# Shaping a nanobody against a Bet v I-family protein

The target, a Bet v I/Major latex protein domain-containing protein from Kalanchoe fedtschenkoi (possibly just one domain): MVRGVLSSDHLVEAPASAVWSAYSGLELPRLITELLSDVLGVAEVVQGDGGVGTVIRVTSVPGSAGPGDFIDVYTKVDDEARVKEKETVEGGFRALGFSLYRMRFEVMEKGESAAVIRSTVEYEVEDEEKAKLVSMKPLELIAEAVGKFVVEKRNM

The starting binder, a 121-residue nanobody: QVQLQESGGGLVQAGGSLRLSCAASGRTSDIYAMGWFRQAPGKEREFVAAIFRSVNFTNYADSVKGRFTISRDNAKNTVYLQMNSLKPEDTAVYYCAASLGKDFWWLFEYWGQGTQVTVSS

Backbone model:
Amino acid sequence: MVRGVLSSDHLVEAPASAVWSAYSGLELPRLITELLSDVLGVAEVVQGDGGVGTVIRVTSVPGSAGPGDFIDVYTKVDDEARVKEKETVEGGFRALGFSLYRMRFEVMEKGESAAVIRSTVEYEVEDEEKAKLVSMKPLELIAEAVGKFVVEKRNM
Amino acid sequence: QVQLQESGGGLVQAGGSLRLSCAASGRTSDIYAMGWFRQAPGKEREFVAAIFRSVNFTNYADSVKGRFTISRDNAKNTVYLQMNSLKPEDTAVYYCAASLGKDFWWLFEYWGQGTQVTVSS
């Protein structure tokens, strides 16, 4: 059993509350689809209001060699702490043999006009070669694209 | 730039076998993964199998697991697809493809011209 935790921080020149608005509720799946569907696929809300138990289906990019479509479920949503967690429960890395694939998003204040997005992946898998497929880049792209979106929206 | 050339397609009876080859040329040191896709007339291109250069990992579509085996010869920059127990529904143009980025290993940027595989009943 290989366990791992990977993390990445991304600075956004916008208040934490503005950044969290993009990560909270049902906004994040919509933004991922709008901004990144050609790389990360299409995220569709199957059920839930953005709280714990919300179910998201992600349809893979056409012609990708990846693990296919997957289902994520929100397992923690804390608006006061600005933390959201979700786990892949079907397909995706689970179909590749991962027994855990959990993502956490945290938005932290850095003064009144900036914030840090911390993205974390936790995983467990028997095969150490498969562990090498885990990358922070998808979550880093989300943080970068959403951060840019938030900054540009505020400057309008 | 990477160029991919498939070979080994043809006509075979159901239950038979074929072995496809894909030779890579150009900036092959940047290749992270190579794979096979197929497209039947009137259908969308679908994933078949992938193999990685630096990681001992292979991935297969459910429809071919147990029947198809992907392998590589790094010295020749060539990937092979051994197709056993072929069925008429395996009939398609088979494309070789390459991915250059480990961060997006599931996205393939370079494609061959394809080789026809026809499985008669």

The target site combines helical residues (F93, L96, E129, K130, K132, L133, K137, P138, E140, L141) with loop residues (V39, L40, V61, G63 to P67, S135). Numbering is sequential along each chain, rather than following an antibody scheme.

All structures and effects on binding here are computed, not measured. Each step makes replacements in the best design so far and is compared with it. The starting binder has no reliable modelled placement on the target.

## Nonpolar contacts from CDR2 and CDR3

Q: In step 1, is predicted binding gained or reduced with V55->I in CDR2?

A: Neither; it's about unchanged. The longer isoleucine lies against target K132 and L133, but this contact brings no clear benefit here. The starting design stays.

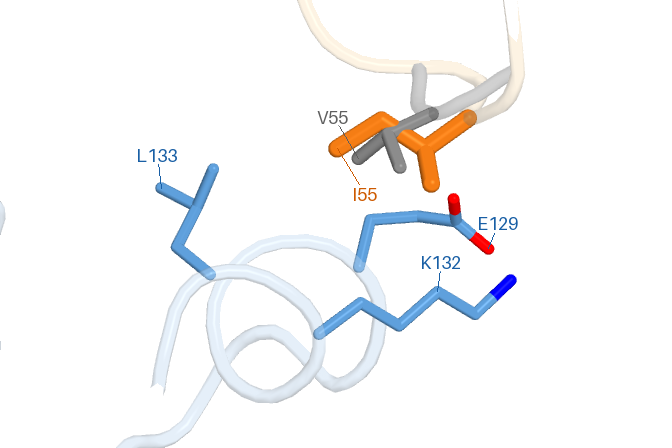
V55->I beside target E129, K132 and L133, with the old side chain gray, the new one orange and target residues blue. Only one of the repeated predictions is pictured each time, with dashes for its possible hydrogen bonds; the description keeps to bonds found in a majority of the models.

Q: For step 2, answer with up, down, or flat: how does F104->L in CDR3 affect predicted binding?

A: Up. Where the phenylalanine had no dependable placement, leucine settles against target V39, K137 and L141. A smaller, branched side chain may fit better between these nonpolar residues and the lysine's hydrocarbon stem. L104 is carried forward.

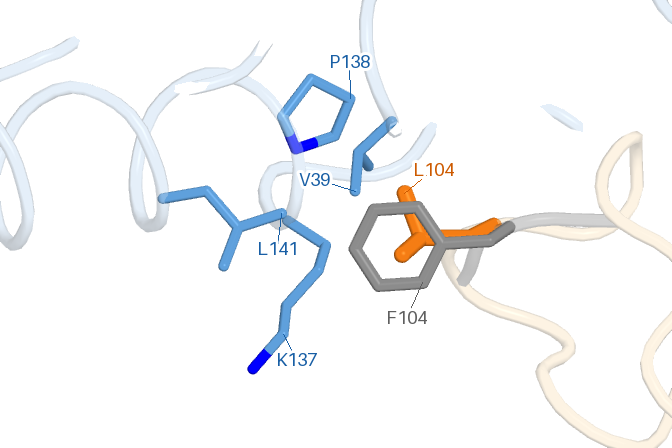
F104->L with target V39, K137, P138 and L141.

Q: In step 3, is the effect of A50->M in CDR2 and W106->Y in CDR3 on predicted affinity positive, negative, or null?

A: Negative. The binder can no longer be placed reliably. Its A50 only grazed target A65, whereas W106 lay against target S64, G66 and P138 and hydrogen-bonded to the backbones of V39 and A65. Tyrosine may not reproduce that fit, or methionine may crowd the loop. Both are dropped.

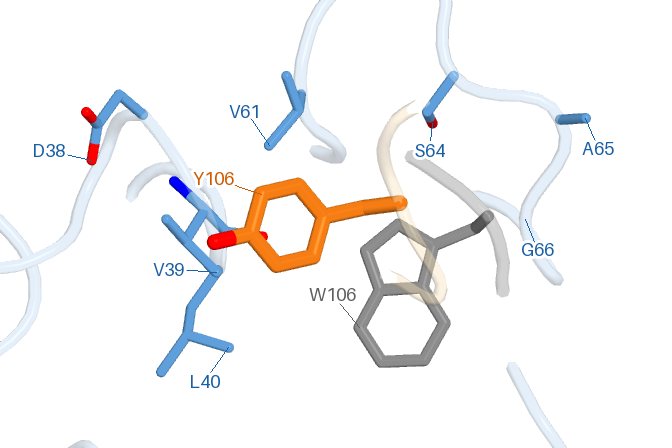
W106->Y, laid onto the earlier design's pose, with target D38, V39, L40, V61 and S64 to G66.

Q: In step 4, is predicted binding gained or reduced with V55->I in CDR2 and L100->M in CDR3?

A: Gained. Isoleucine keeps valine's contacts with target E129 and K132 and also reaches L133, plausibly covering more nonpolar surface. Binder position 100 has no steady target contact either way. Step 1 tested I55 before L104 was present, so it cannot settle which replacement helps here. Both are kept.

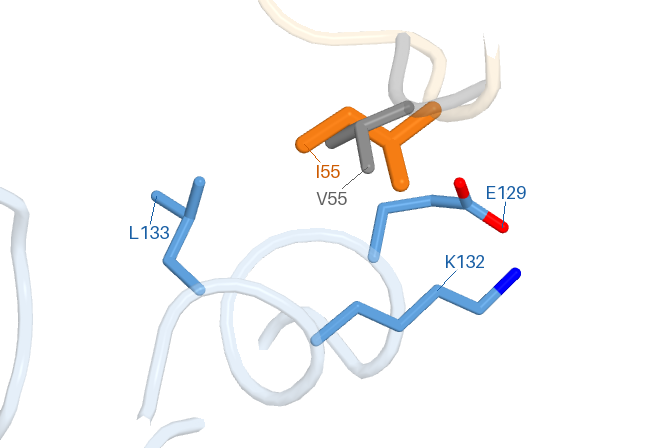
V55->I with target E129, K132 and L133.

## Polar and aromatic positions along the helices

Q: Up, down, or flat in step 5: what happens to predicted binding with N56->R in CDR2 plus G101->D and D103->E in CDR3?

A: Up. Binder R56 keeps asparagine's contact and backbone hydrogen bond with target E129, while position 101 still has no lasting contact. Binder E103 retains the backbone hydrogen bond to target S135 and the contact with K137, but loses aspartate's other bond to S135 and approaches the like-charged E140. These contacts don't explain the gain. All three are carried forward.

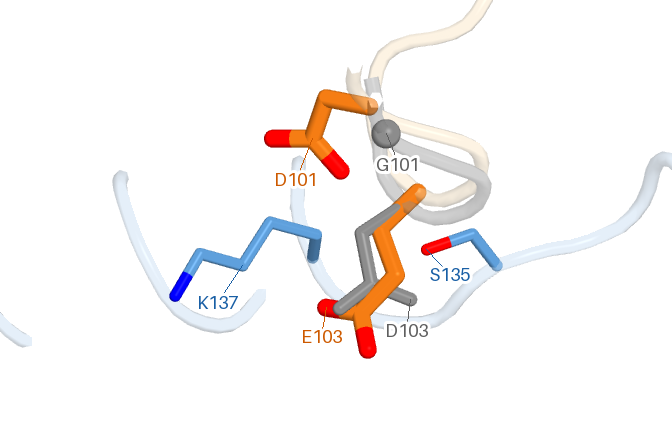
D103->E and G101->D with target S135 and K137.

Q: In step 6, do F57->E in CDR2 and W106->N and L107->I in CDR3 have a positive, negative, or null effect on predicted affinity?

A: Strongly negative, with no dependable pose left. Binder F57 covered target L96, K130 and L133, W106 gripped the loops, and L107 met target V39 and V61. Trading large rings for polar side chains probably strips away nonpolar contact, though no single replacement can be blamed. None is kept.

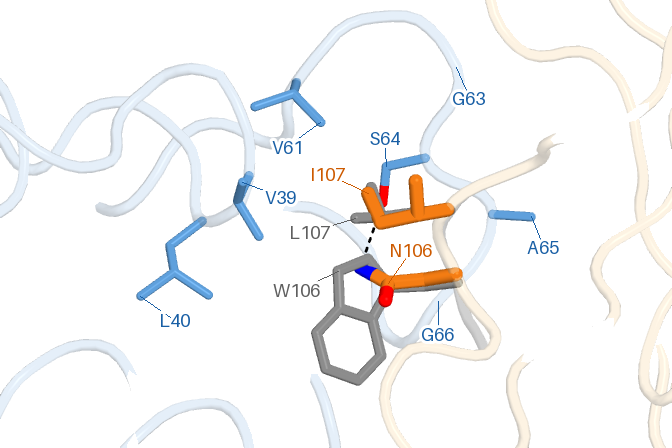
W106->N and L107->I with target V39, L40, V61 and G63 to G66.

Q: In step 7, is predicted binding gained or reduced with Y32->I in CDR1 and R56->H in CDR2?

A: Reduced. Binder position 32 gives up a faint contact with target K132. Histidine keeps the backbone hydrogen bond to target E129 but no longer rests against that residue. Elsewhere, binder I55 leaves target L133 and W106 loses its bond to the V39 backbone, suggesting a wider shift in fit. Both are discarded.

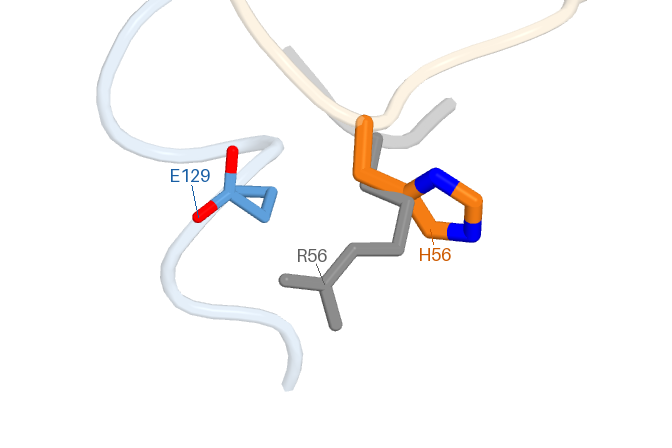
R56->H with target E129.

Q: Up, down, or flat in step 8: how do Y32->K in CDR1, N59->A in CDR2 and W105->H in CDR3 affect predicted binding?

A: Far down, and the pose becomes unreliable. Binder Y32 only brushed target K132, and N59 brushed A65 and L96. Binder W105 lay against target G66, L96 and L133 and hydrogen-bonded to the L133 backbone. Polar histidine may suit that patch poorly, or the new lysine may repel K132; the causes cannot be separated. The best design so far stands.

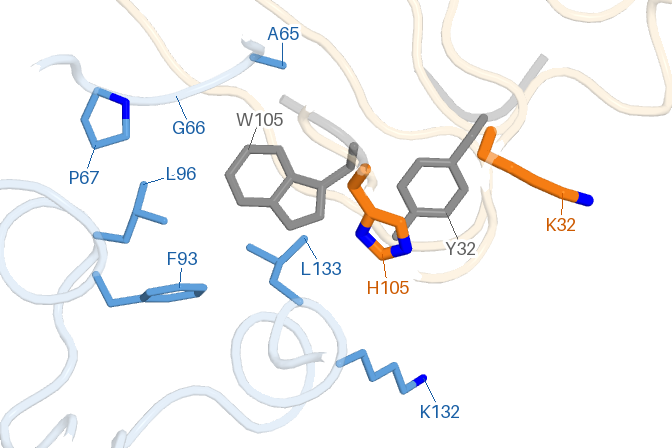
W105->H and Y32->K with target A65 to P67, F93, L96, K132 and L133.

Q: In step 9, is the effect of F57->V in CDR2 with L107->F and F108->R in CDR3 on predicted affinity positive, negative, or null?

A: Strongly negative. Valine touches target E129 and K130 but misses L96 and L133. Binder position 107 trades target V39 and V61 for A65, while position 108 leaves A65 and only skims D38 and V39. Binder L104 shifts from target V39 to P138, and although W106 picks up V39, W105 loses L96 and its bond to L133. Together the replacements appear to unsettle the nonpolar fit, and all are dropped.

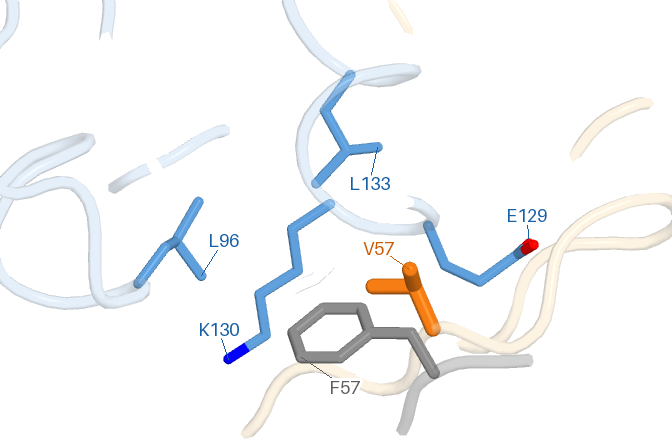
F57->V with target L96, E129, K130 and L133.

## The CDR2 rim and the base of CDR3

Q: In step 10, is predicted binding gained or reduced with S54->E in CDR2?

A: Neither; it's about the same. Like serine, glutamate makes only glancing contact with target E129 and K132, probably too little for its charge to matter. S54 stays.

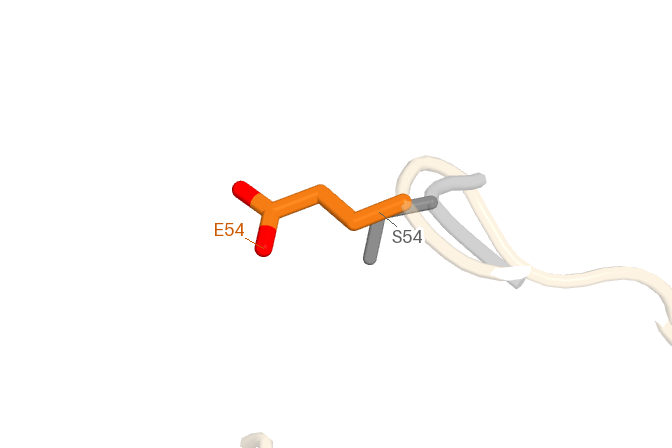
S54->E, with no target residue close enough to draw.

Q: Up, down, or flat in step 11: how do I55->L in CDR2 and L107->I in CDR3 affect predicted binding?

A: Down. Binder position 55 still meets target K132 and L133, position 107 still meets V39 and V61, and F57 even adds E129. The contacts don't explain the drop, though altered branching could worsen the fit at either position. Neither is kept.

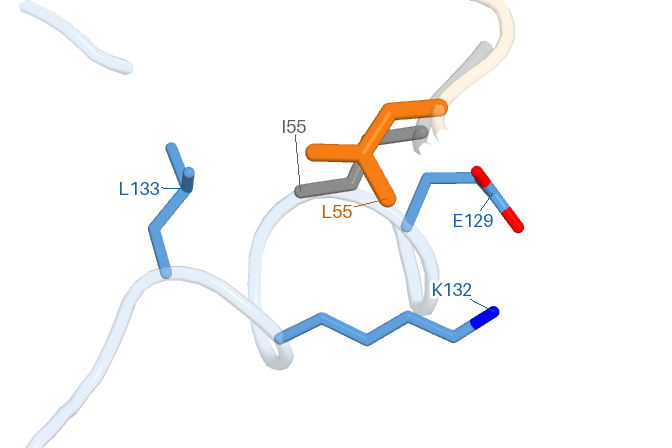
I55->L with target E129, K132 and L133.

Q: In step 12, is the effect of F108->M in CDR3 on predicted affinity positive, negative, or null?

A: Positive. Methionine rests on target A65 as phenylalanine did, and binder W106 now also reaches target P67. A slimmer, flexible nonpolar side chain may let CDR3 settle closer to this loop. M108 is carried forward.

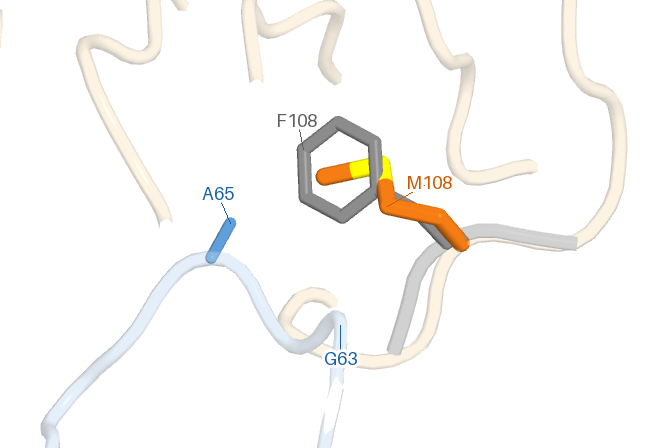
F108->M with target G63 and A65.

Q: In step 13, is predicted binding gained or reduced by reverting CDR2 with R56->N?

A: Neither; it's essentially unchanged. Both residues touch target E129 and hydrogen-bond to it through the binder's backbone. Arginine's charge therefore seems dispensable, which hints that the gain in step 5 came from CDR3. R56 stays.

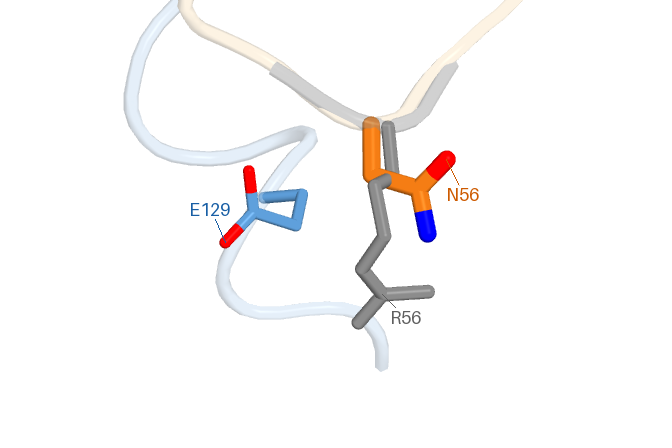
R56->N with target E129.

Q: Up, down, or flat in step 14: how does S54->D in CDR2 affect predicted binding?

A: Flat. Aspartate, like serine and glutamate, only skims target E129 and K132, as expected of a position at the rim. S54 again stays.

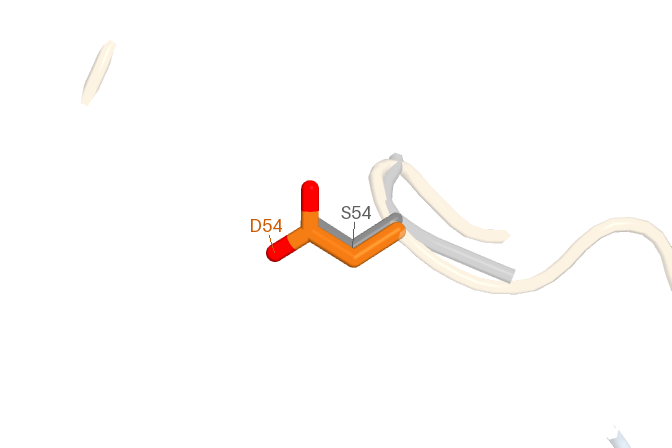
S54->D, with no target residue near enough to show.

## CDR3 between the loops and helices

Q: In step 15, is the effect of W106->V in CDR3 on predicted affinity positive, negative, or null?

A: Strongly negative. Valine lies along target S64 to G66 and keeps the backbone-to-backbone bond with A65, but loses P67, P138 and the hydrogen bond to the V39 backbone. Binder E103 also loses its bond to target S135, and W105 loses P67 and its bond to L133. Tryptophan's broad ring and NH donor seem to anchor this stretch of CDR3, consistent with steps 3 and 6. W106 stays.

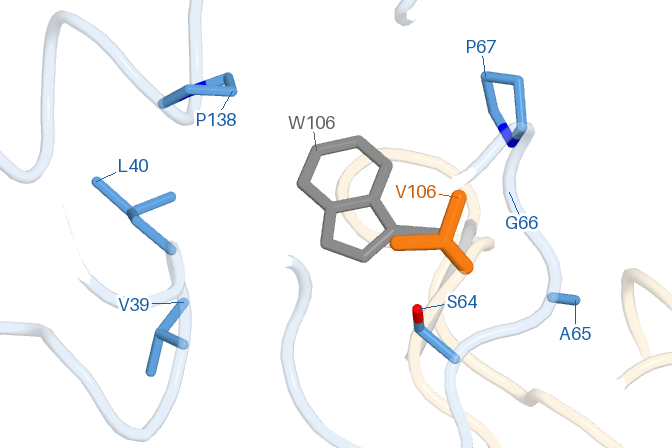
W106->V with target V39, L40, S64 to P67 and P138.

Q: In step 16, is predicted binding gained or reduced with W105->M in CDR3?

A: Neither; it's about level. Methionine only grazes target L133, giving up tryptophan's hydrogen bond and its contacts with G66, P67 and L96. Binder L104 moves from target L141 to P138, W106 leaves S64, L107 leaves V61, and M108 gains a backbone-to-backbone bond with G63. This rearrangement may compensate, so step 8 cannot simply be blamed on losing tryptophan. W105 is retained.

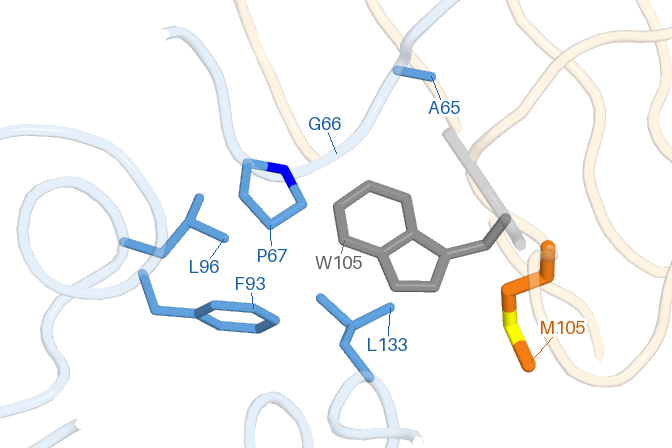
W105->M with target A65 to P67, F93, L96 and L133.

Q: Up, down, or flat in step 17: how do A50->L in CDR2 and W105->M and W106->D in CDR3 affect predicted binding?

A: Far down, with no trustworthy placement. Binder A50's light touch on target A65 and both tryptophans' contacts can no longer be traced. M105 alone was tolerated, so the likeliest cause is a small, charged aspartate replacing the ring at 106, although leucine at 50 may contribute. All three are dropped.

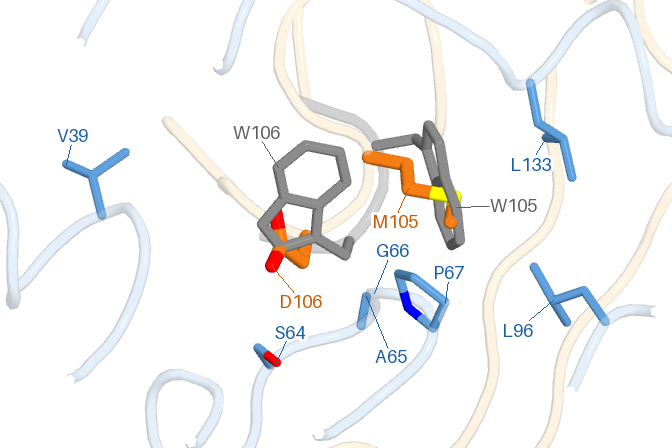
W106->D and W105->M with target V39, S64 to P67, L96 and L133.

## What this target wants

The overall best design comes from step 12 and carries V55->I, N56->R, L100->M, G101->D, D103->E, F104->L and F108->M. It is predicted to bind far better than the start, with moderate confidence in the interface.

Its sequence: QVQLQESGGGLVQAGGSLRLSCAASGRTSDIYAMGWFRQAPGKEREFVAAIFRSIRFTNYADSVKGRFTISRDNAKNTVYLQMNSLKPEDTAVYYCAASMDKELWWLMEYWGQGTQVTVSS

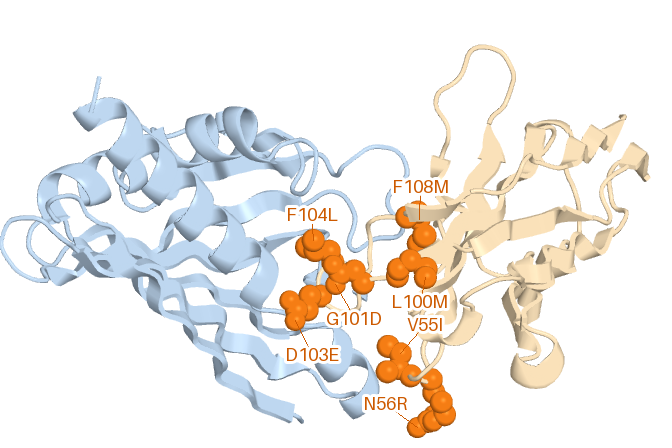
The whole final complex, with the target pale blue, the binder pale orange and side chains that differ from the start as orange spheres.

The predictions favor a largely nonpolar CDR3 bridging the target's loops and helices. The clearest requirement is tryptophan at binder position 106, spanning target S64, G66, P67 and P138 and hydrogen-bonding to the V39 backbone. Leucine at 104, against target V39, K137 and L141, and methionine at 108, against A65, are each favored over phenylalanine. Binder W105 covers target L96 and L133, though methionine is tolerated there.

Binder I55 and F57 cover the helix around target L133, and L107 meets V39 and V61. Keeping these nonpolar shapes is favored, although the losses there all came from combined replacements. Binder framework residues F37, F47 and W111 line the target's G63 to A65 loop. Positions 56 and 103 supply backbone hydrogen bonds to target E129 and S135; 56 accepts asparagine or arginine, and 54 accepts serine or either acid.

Above all, the predictions argue against replacing W106. They also suggest caution with bulk at binder position 50 and with charge at 57 or 108, though none of these was tested alone.